The target is an archaeal protein of the ribosomal L7Ae/L30e/S12e/Gadd45 family.

Target sequence: MIENLQKALKENKLVFGTKESLKSIKTGKAKEVFLAKNIDEEVKEEVEKYAKIEGIKVNILEKDNVELGALCKKPFSISVLCY

Starting nanobody, numbered sequentially along the chain: QVQLVESGGGLVQPGGSLRLSCAASRSLSGVKYVGWYRQAPGKERESVASHFDGEGPDYADSVKGRFTISRDNAKNTVYLQMNSLKPEDTAVYYCTTLDRETSKLSWGQGTQVTVSS

Co-folded model of the target and the binder:
């Protein structure tokens, strides 16, 4: 699970952020979605809704948005990302 | 909130070495994340080295094999050993840690590293 995220990061395949991730999900381009542990409930519900429609796997991580941003080597927090 | 102060920057010739230090005002024991970022003029701040507790260190591809992150819990200090320095390593280097009180990254003021002939 986290292995796929780290692989996608290394391969420069990740889409970062809620807006860009939802766009990828809704167009059927996303293969797998990752959510920060502390994701906002409204955002989580929207992501899960469209991911279910598109048959895309959703993973809720043990890292919060700040930790997830740091894991992705970004100086900003990240609540939603996909590849 | 934790205060971070970087030092050890300066002017160095290509191929040279520098050791950056980051002194923390609070204990780093149990801190989940420490890291080093850099920012060159006109560029975005980028990750250089990171260390999550319980995991091995990770590095940007451009510095792998040349830079080493470490820390000394007794001295409450994070280090970045920079070897085989290149002109493209010229930047302001920032130390960061996940601040347990704020649940945000805390940043130092930065230290300038200049690699020039």
């Amino acid at each position: 699970m986290i292995e796929n995220l780290q692989k996608a990061l290394k391969e420069n395949k990740l889409v970062f952020g809620t807006k860009e991730s939802l766009k990828s999900i809704k167009t059927g381009k996303a293969k797998e979605v990752f959510l920060a542990k502390n994701i906002d409930e409204e955002v989580k519900e929207e992501v899960e809704k469209y991911a279910k429609i598109e048959g895309i796997k959703v993973n809720i991580l043990e890292k919060d948005n700040v930790e997830l941003g740091a894991l992705c080597k970004k100086p900003f927090s990240i609540s939603v990302l996909c590849y | 909130q934790v205060q971070l102060v970087e030092s050890g920057g300066g002017l160095v010739q290509p191929g040279g070495s520098l050791r950056l230090s980051c002194a923390a005002s609070r204990s780093l024991s149990g801190v989940k994340y420490v890291g080093w970022y850099r920012q060159a003029p006109g560029k975005e701040r980028e990750s250089v080295a990171s260390h999550f507790d319980g995991e091995g260190p990770d590095y940007a591809d451009s510095v792998k094999g040349r830079f080493t992150i470490s820390r000394d819990n007794a001295k409450n200090t994070v280090y970045l050993q920079m070897n085989s320095l290149k002109p493209e390593d010229t930047a302001v280097y920032y130390c960061t840690t996940l601040d347990r009180e704020t649940s945000k990254l805390s940043w130092g003021q930065g230290t300038q590293v200049t690699v020039s002939s």

All structures and outcomes here were computed, and none was confirmed by experiment.

The first trial combined Asp58→Leu in the nanobody's CDR2 with Leu105→Gly in CDR3. Asp58 had formed a salt bridge with the target's Lys73, and Leu105 had rested against its Val66. The variant was predicted to be a weaker binder than the starting design, which remained the working design. It had no reliable placement on the target. Losing the charge pair, the hydrophobic contact or both could have been responsible.

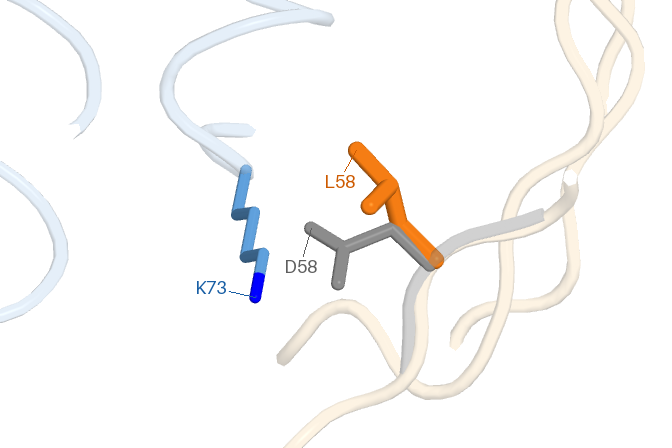
Asp58→Leu overlaid on the earlier pose near Lys73, with the old side chain gray, the new one orange and target residues blue. Only one of the repeated predictions is pictured each time, with dashes for its possible hydrogen bonds; the discussion ignores those that don't recur across predictions.

Next came Phe52→Tyr in CDR2 and Leu98→Tyr in CDR3. Phe52 had lain against the target's helical residues Glu67, Ala70 and Leu71, while Leu98 had touched Val66 and Glu67. This sequence was predicted to bind more loosely, and its pose was uncertain. The added hydroxyl at 52 or the bulky ring at 98 may have fitted poorly against the helix.

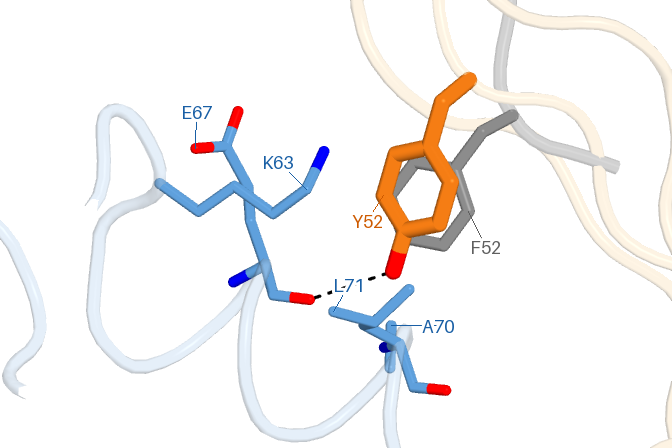
Phe52→Tyr beside the target's Lys63, Glu67, Ala70 and Leu71.

The third trial changed only Leu98→Met, at that same contact with the target's Val66 and Glu67. The prediction marked it as a worse binder, and it was dropped. No dependable pose emerged to explain why, although methionine's more flexible chain may have given this interface too little support.

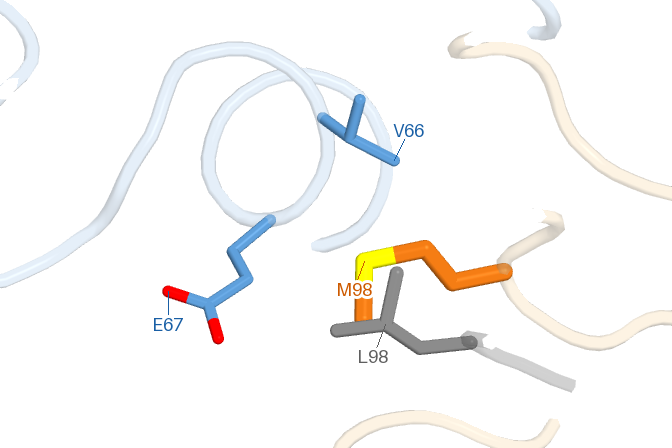
Leu98→Met near the target's Val66 and Glu67.

Lys104→Thr and Leu105→Phe were then tried together in CDR3. Lys104 had only grazed the target's Val66, whereas Leu105 had sat against it. Next to the working design, the variant was predicted to bind better, and both changes were carried forward.

Thr104 remained peripheral, but Phe105 reached beyond Val66 to the target's Ala70, Pro75 and Phe76. Elsewhere, the binder's Arg100 gained a salt bridge with Glu67, and its Tyr37 lost contact with Lys73. A broad ring spanning the nonpolar surface between the target's helix and loop was a plausible source of the gain, though this trial did not separate the two changes.

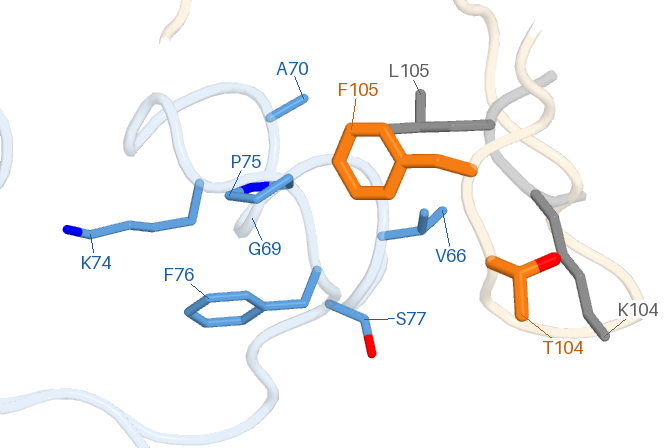
Leu105→Phe and Lys104→Thr with the target's Val66, Gly69, Ala70 and Lys74 through Ser77.

The fifth trial paired Ser50→Asn in CDR2 with Thr104→Arg. Ser50 had made no consistent contact, and Thr104 had just brushed the target's Val66. For predicted binding, the pair was beneficial, and it entered the working design.

Asn50 formed a hydrogen bond to the backbone of the target's Ala70, while Arg104 stayed at the margin. The binder's Lys32 engaged Glu67 through packing and a salt bridge, and also bonded to the Glu62 backbone. In exchange, its Leu98 and Arg100 let go of Glu67, and its Trp107 left Pro75. Asparagine's longer reach may have helped, but the credit belonged to the pair.

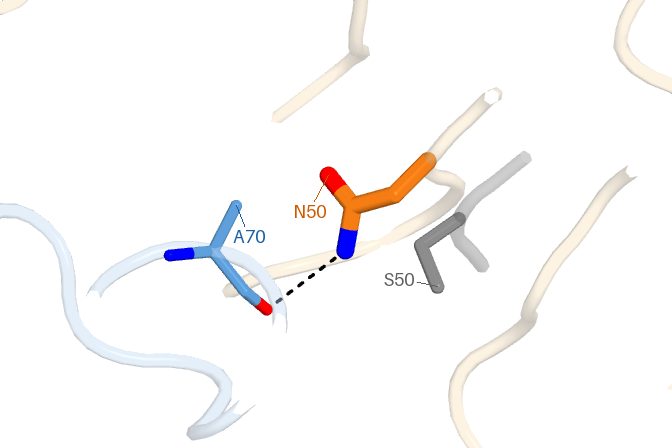
Ser50→Asn beside the target's Ala70.

Ser103→Gln altered a CDR3 residue whose backbone had been hydrogen-bonded to the target's Asn65. Set against the working design, this variant was a roughly equivalent binder in the prediction and was not adopted. Gln103 made the same bond, which probably depended little on the side chain because the main chain supplied it.

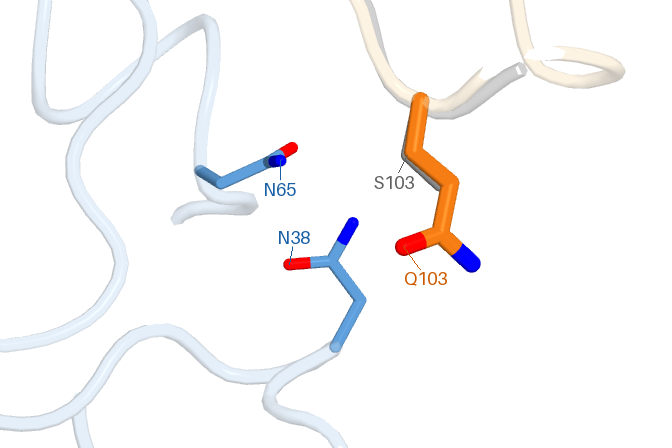
Ser103→Gln near the target's Asn38 and Asn65.

The seventh trial made the change Leu98→Ile. By then, Leu98 was nestled against the target's Asp64 and Val66. The new sequence was predicted to bind far more loosely.

Ile98 touched Val66 and Glu67 instead. The binder's Tyr33 lost its contacts with those same residues, and its Lys32 lost the bond to Glu62. Some contacts returned, namely Trp107 against the target's Pro75 and a backbone hydrogen bond from Tyr59 to its Lys73. Isoleucine branches closer to the backbone than leucine does, which may have shifted the neighboring packing.

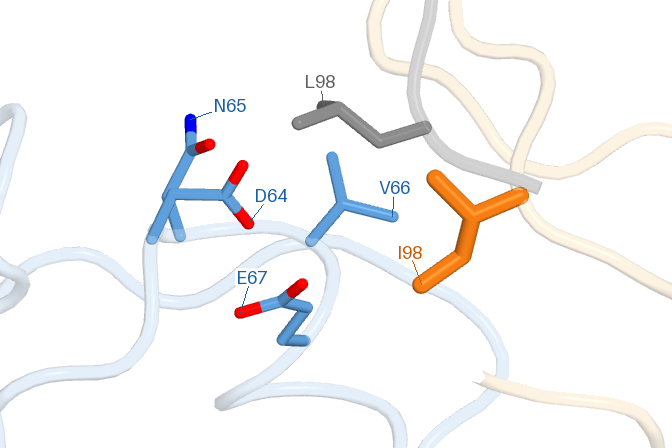
Leu98→Ile with the target's Asp64, Asn65, Val66 and Glu67.

Phe52→Leu and Asp58→Gln followed, both in CDR2. Phe52 had covered the target's Glu67, Ala70 and Leu71, and Asp58 had paired with Lys73. The prediction rated this a much worse binder, with no trustworthy pose. Leucine offers less surface than phenylalanine, and neutral glutamine cannot form a salt bridge, so either loss could have mattered.

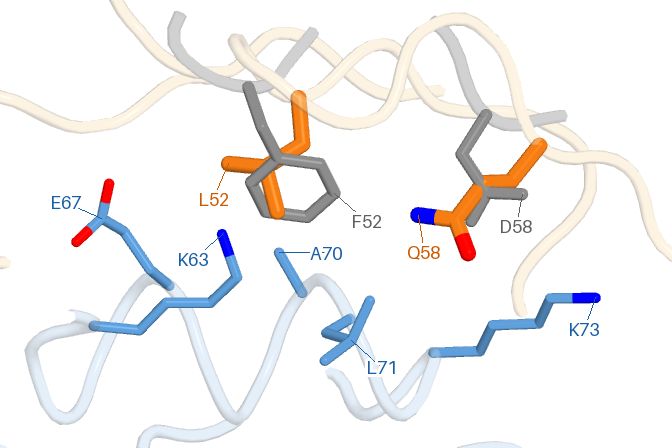
Phe52→Leu and Asp58→Gln with the target's Lys63, Glu67, Ala70, Leu71 and Lys73.

The ninth trial applied Leu98→Met to the current working design, in which Leu98 touched the target's Asp64 and Val66. This variant was predicted to bind better, and the change was kept.

Met98 held the same contacts, and the binder's Trp107 settled back onto Pro75. Its Lys32 gave up the bond to Glu62, and its Arg100 lost a salt bridge with Asp64. The identical change had hurt in the third trial, before positions 50, 104 and 105 were altered. A flexible, unbranched chain may have become useful only once those residues were holding the interface in place.

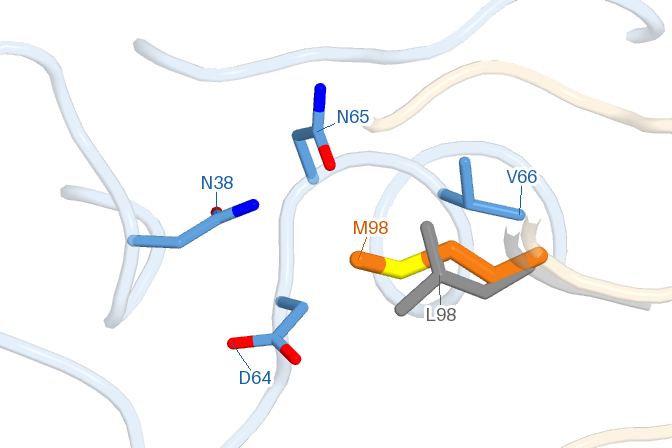
Leu98→Met with the target's Asn38, Asp64, Asn65 and Val66.

Tyr33→Phe in CDR1 was then combined with Phe105→Leu. Tyr33 had leaned on the target's Val66, Glu67 and Ala70, and Phe105 had spanned Val66, Ala70, Pro75, Phe76 and Ser77. The pair was very harmful to predicted binding and left the pose unresolved. Leucine had touched only Val66 in the starting design, so reduced coverage was a likely factor, possibly compounded by the missing hydroxyl at 33.

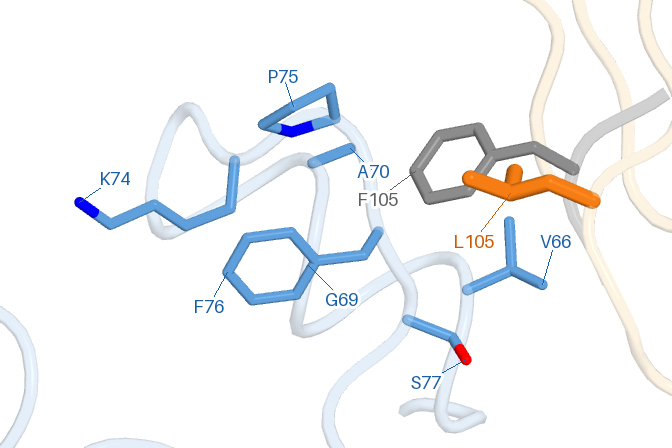
Phe105→Leu with the target's Val66, Gly69, Ala70 and Lys74 through Ser77.

The eleventh trial paired Tyr33→Phe with Phe52→Leu. Both original rings had touched the target's Glu67 and Ala70, with Tyr33 also reaching Val66 and Phe52 reaching Leu71. Against the working design, the variant was a weaker predicted binder.

Leu52 retained its predecessor's partners, but Phe33 lost Glu67, and the binder's Phe105 slipped off Ala70. New contacts joined the binder's Arg45 to Pro75, its Glu55 to Lys63 and its Tyr59 backbone to Lys73. These apparently did not make up for thinner packing on the helix. Since both changes were compatible with a pose here, their partners in the eighth and tenth trials, Asp58→Gln and Phe105→Leu, probably contributed to those larger losses.

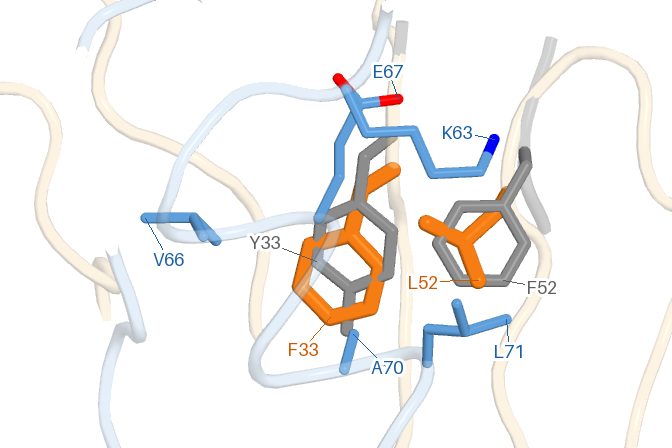
Phe52→Leu and Tyr33→Phe with the target's Lys63, Val66, Glu67, Ala70 and Leu71.

Next were Tyr59→Trp in CDR2 and Phe105→Val. Tyr59 had only skimmed the target's Lys73, while Phe105 had filled the patch between Val66 and Phe76. This sequence was predicted to bind much more loosely and could not be placed reliably. Valine was probably too short to span the patch, though the larger ring at 59 could also have interfered.

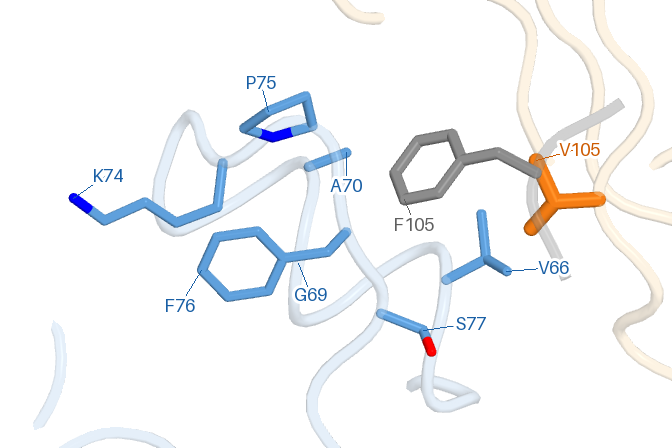
Phe105→Val overlaid on the earlier pose, with the target's Val66, Gly69, Ala70 and Lys74 through Ser77.

Met98→Trp was tested alone, replacing the chain that lay against the target's Asp64 and Val66. The prediction flagged a far worse binder, without a credible pose. Tryptophan's rigid double ring may simply have been too large, a reading consistent with the earlier variant carrying tyrosine here.

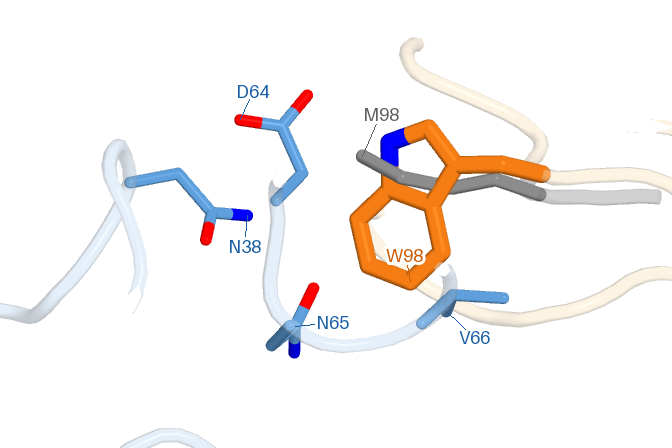
Met98→Trp overlaid on the earlier pose, with the target's Asn38, Asp64, Asn65 and Val66.

The fourteenth trial, Tyr59→Gly, removed the side chain from a residue in only glancing contact with the target's Lys73. Compared with the working design, the variant was predicted to bind far worse. Gly59 made no lasting contact, but so small a loss did not explain the result. Tyrosine may have supported the nanobody's own structure beside Asp58, which a flexible glycine could have loosened.

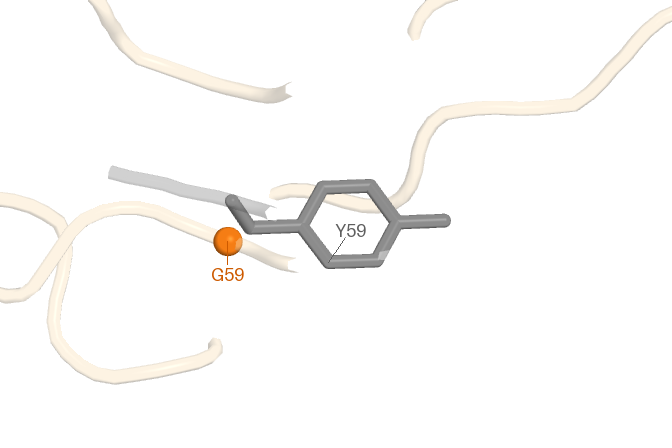
Tyr59→Gly, with no target residue close enough to be drawn.

Lys32→Arg changed a CDR1 residue that had formed salt bridges with the target's Asp64 and Glu67 and packed against the latter, while sitting near the like-charged Lys37. For predicted binding, the change was essentially inconsequential, and lysine stayed. Arg32 kept both interactions with Glu67 but was no longer paired with Asp64 or close to Lys37. Those differences may have offset each other, or a positive charge at Glu67 may have been enough.

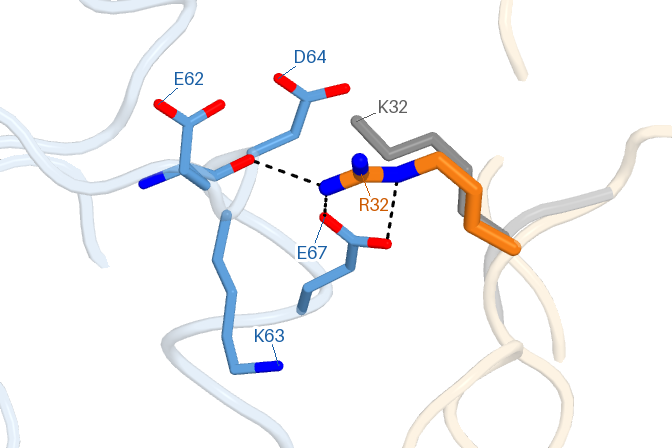
Lys32→Arg with the target's Glu62, Lys63, Asp64 and Glu67.

Ser103→Thr revisited the residue whose backbone bonded to the target's Asn65. The variant came out as about an equal binder in the prediction, so serine was retained. Thr103 preserved the bond, as glutamine had, again suggesting that the main chain did the work here.

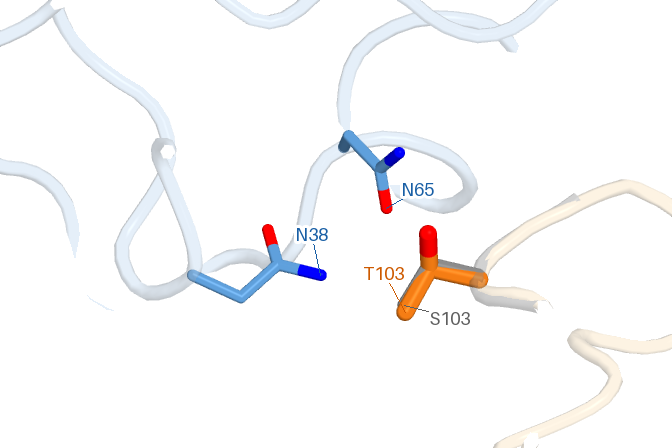
Ser103→Thr near the target's Asn38 and Asn65.

The seventeenth trial brought together Tyr33→Glu and Asp58→Trp. Tyr33 had covered the target's Val66, Glu67 and Ala70, and Asp58 had supplied the countercharge for Lys73. The sequence was predicted to bind far more loosely, and no convincing pose was found. Glutamate would have put a negative charge beside Glu67, and tryptophan would have ended the salt bridge to Lys73. Either could have been costly.

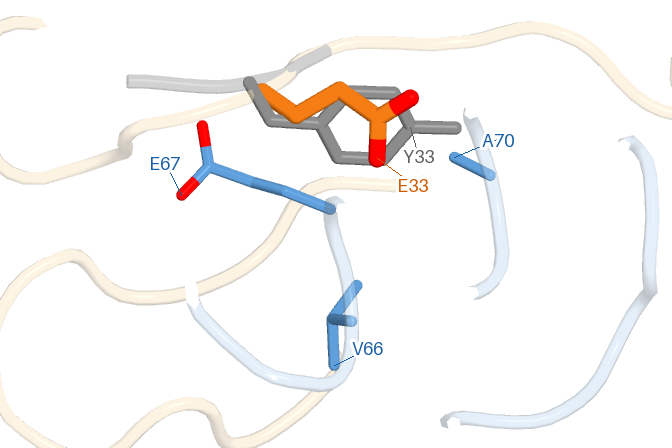
Tyr33→Glu overlaid on the earlier pose, with the target's Val66, Glu67 and Ala70.

Phe105→Pro replaced the ring that touched the target's Val66, Ala70, Pro75, Phe76 and Ser77. The prediction classed this variant as a much worse binder. Pro105 reached only Val66 and Phe76, and its constrained backbone may also have reshaped CDR3. Made on its own, this change gave the clearest evidence for the value of phenylalanine here.

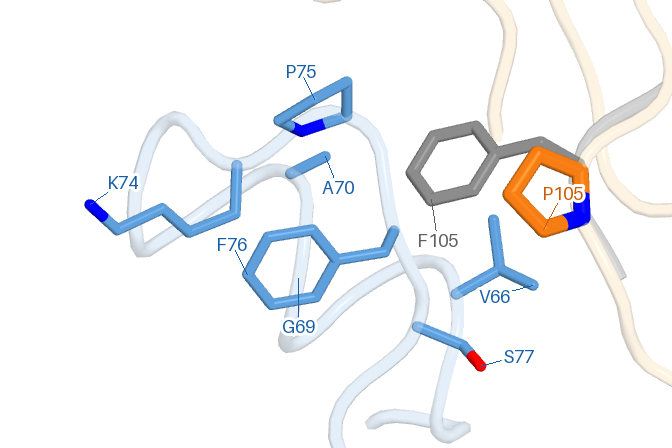
Phe105→Pro with the target's Val66, Gly69, Ala70 and Lys74 through Ser77.

The best design overall was the one reached in the ninth trial, carrying Ser50→Asn, Leu98→Met, Lys104→Arg (by way of threonine) and Leu105→Phe. It was predicted to bind far better than the starting nanobody, with a confidently modelled interface.

Final sequence: QVQLVESGGGLVQPGGSLRLSCAASRSLSGVKYVGWYRQAPGKERESVANHFDGEGPDYADSVKGRFTISRDNAKNTVYLQMNSLKPEDTAVYYCTTMDRETSRFSWGQGTQVTVSS

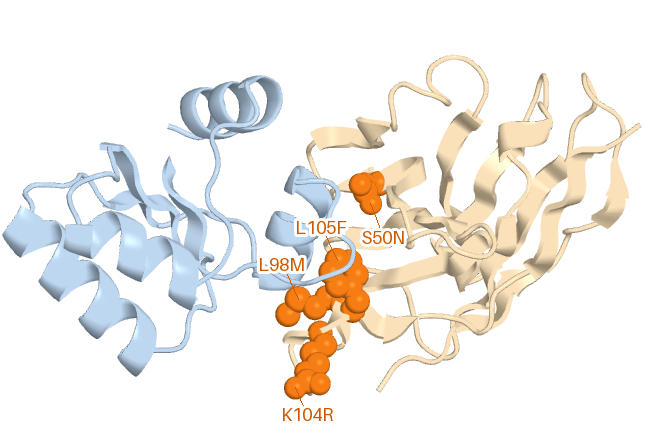
The final complex, with the target pale blue, the binder pale orange and the side chains that differ from the start shown as orange spheres.

Taken together, the predictions favored a binder that covered the target's helix from Val66 to Leu71 and the following loop through Ser77. They preferred phenylalanine at binder position 105 to span the two, with Tyr33 and Phe52 along the helix. Position 98 suited a medium-sized hydrophobic chain, leucine at first and methionine once the other changes were present. The framework's Tyr37, Ser47 and Trp107 were never varied, but lined the target's Lys73 to Pro75.

Around this core, the favored design matched charges, with lysine or arginine at 32 facing the target's Glu67, Asp58 facing Lys73 and Glu55 facing Lys63. Asn50 added a hydrogen bond to the Ala70 backbone, and position 103 accepted each polar side chain tried.

The predictions argued against isoleucine or tryptophan at 98, proline at 105 and glycine at 59. On the less direct evidence of paired changes, they also disfavored smaller side chains at 105, replacing Tyr33 or Phe52, and removing the negative charge at 58.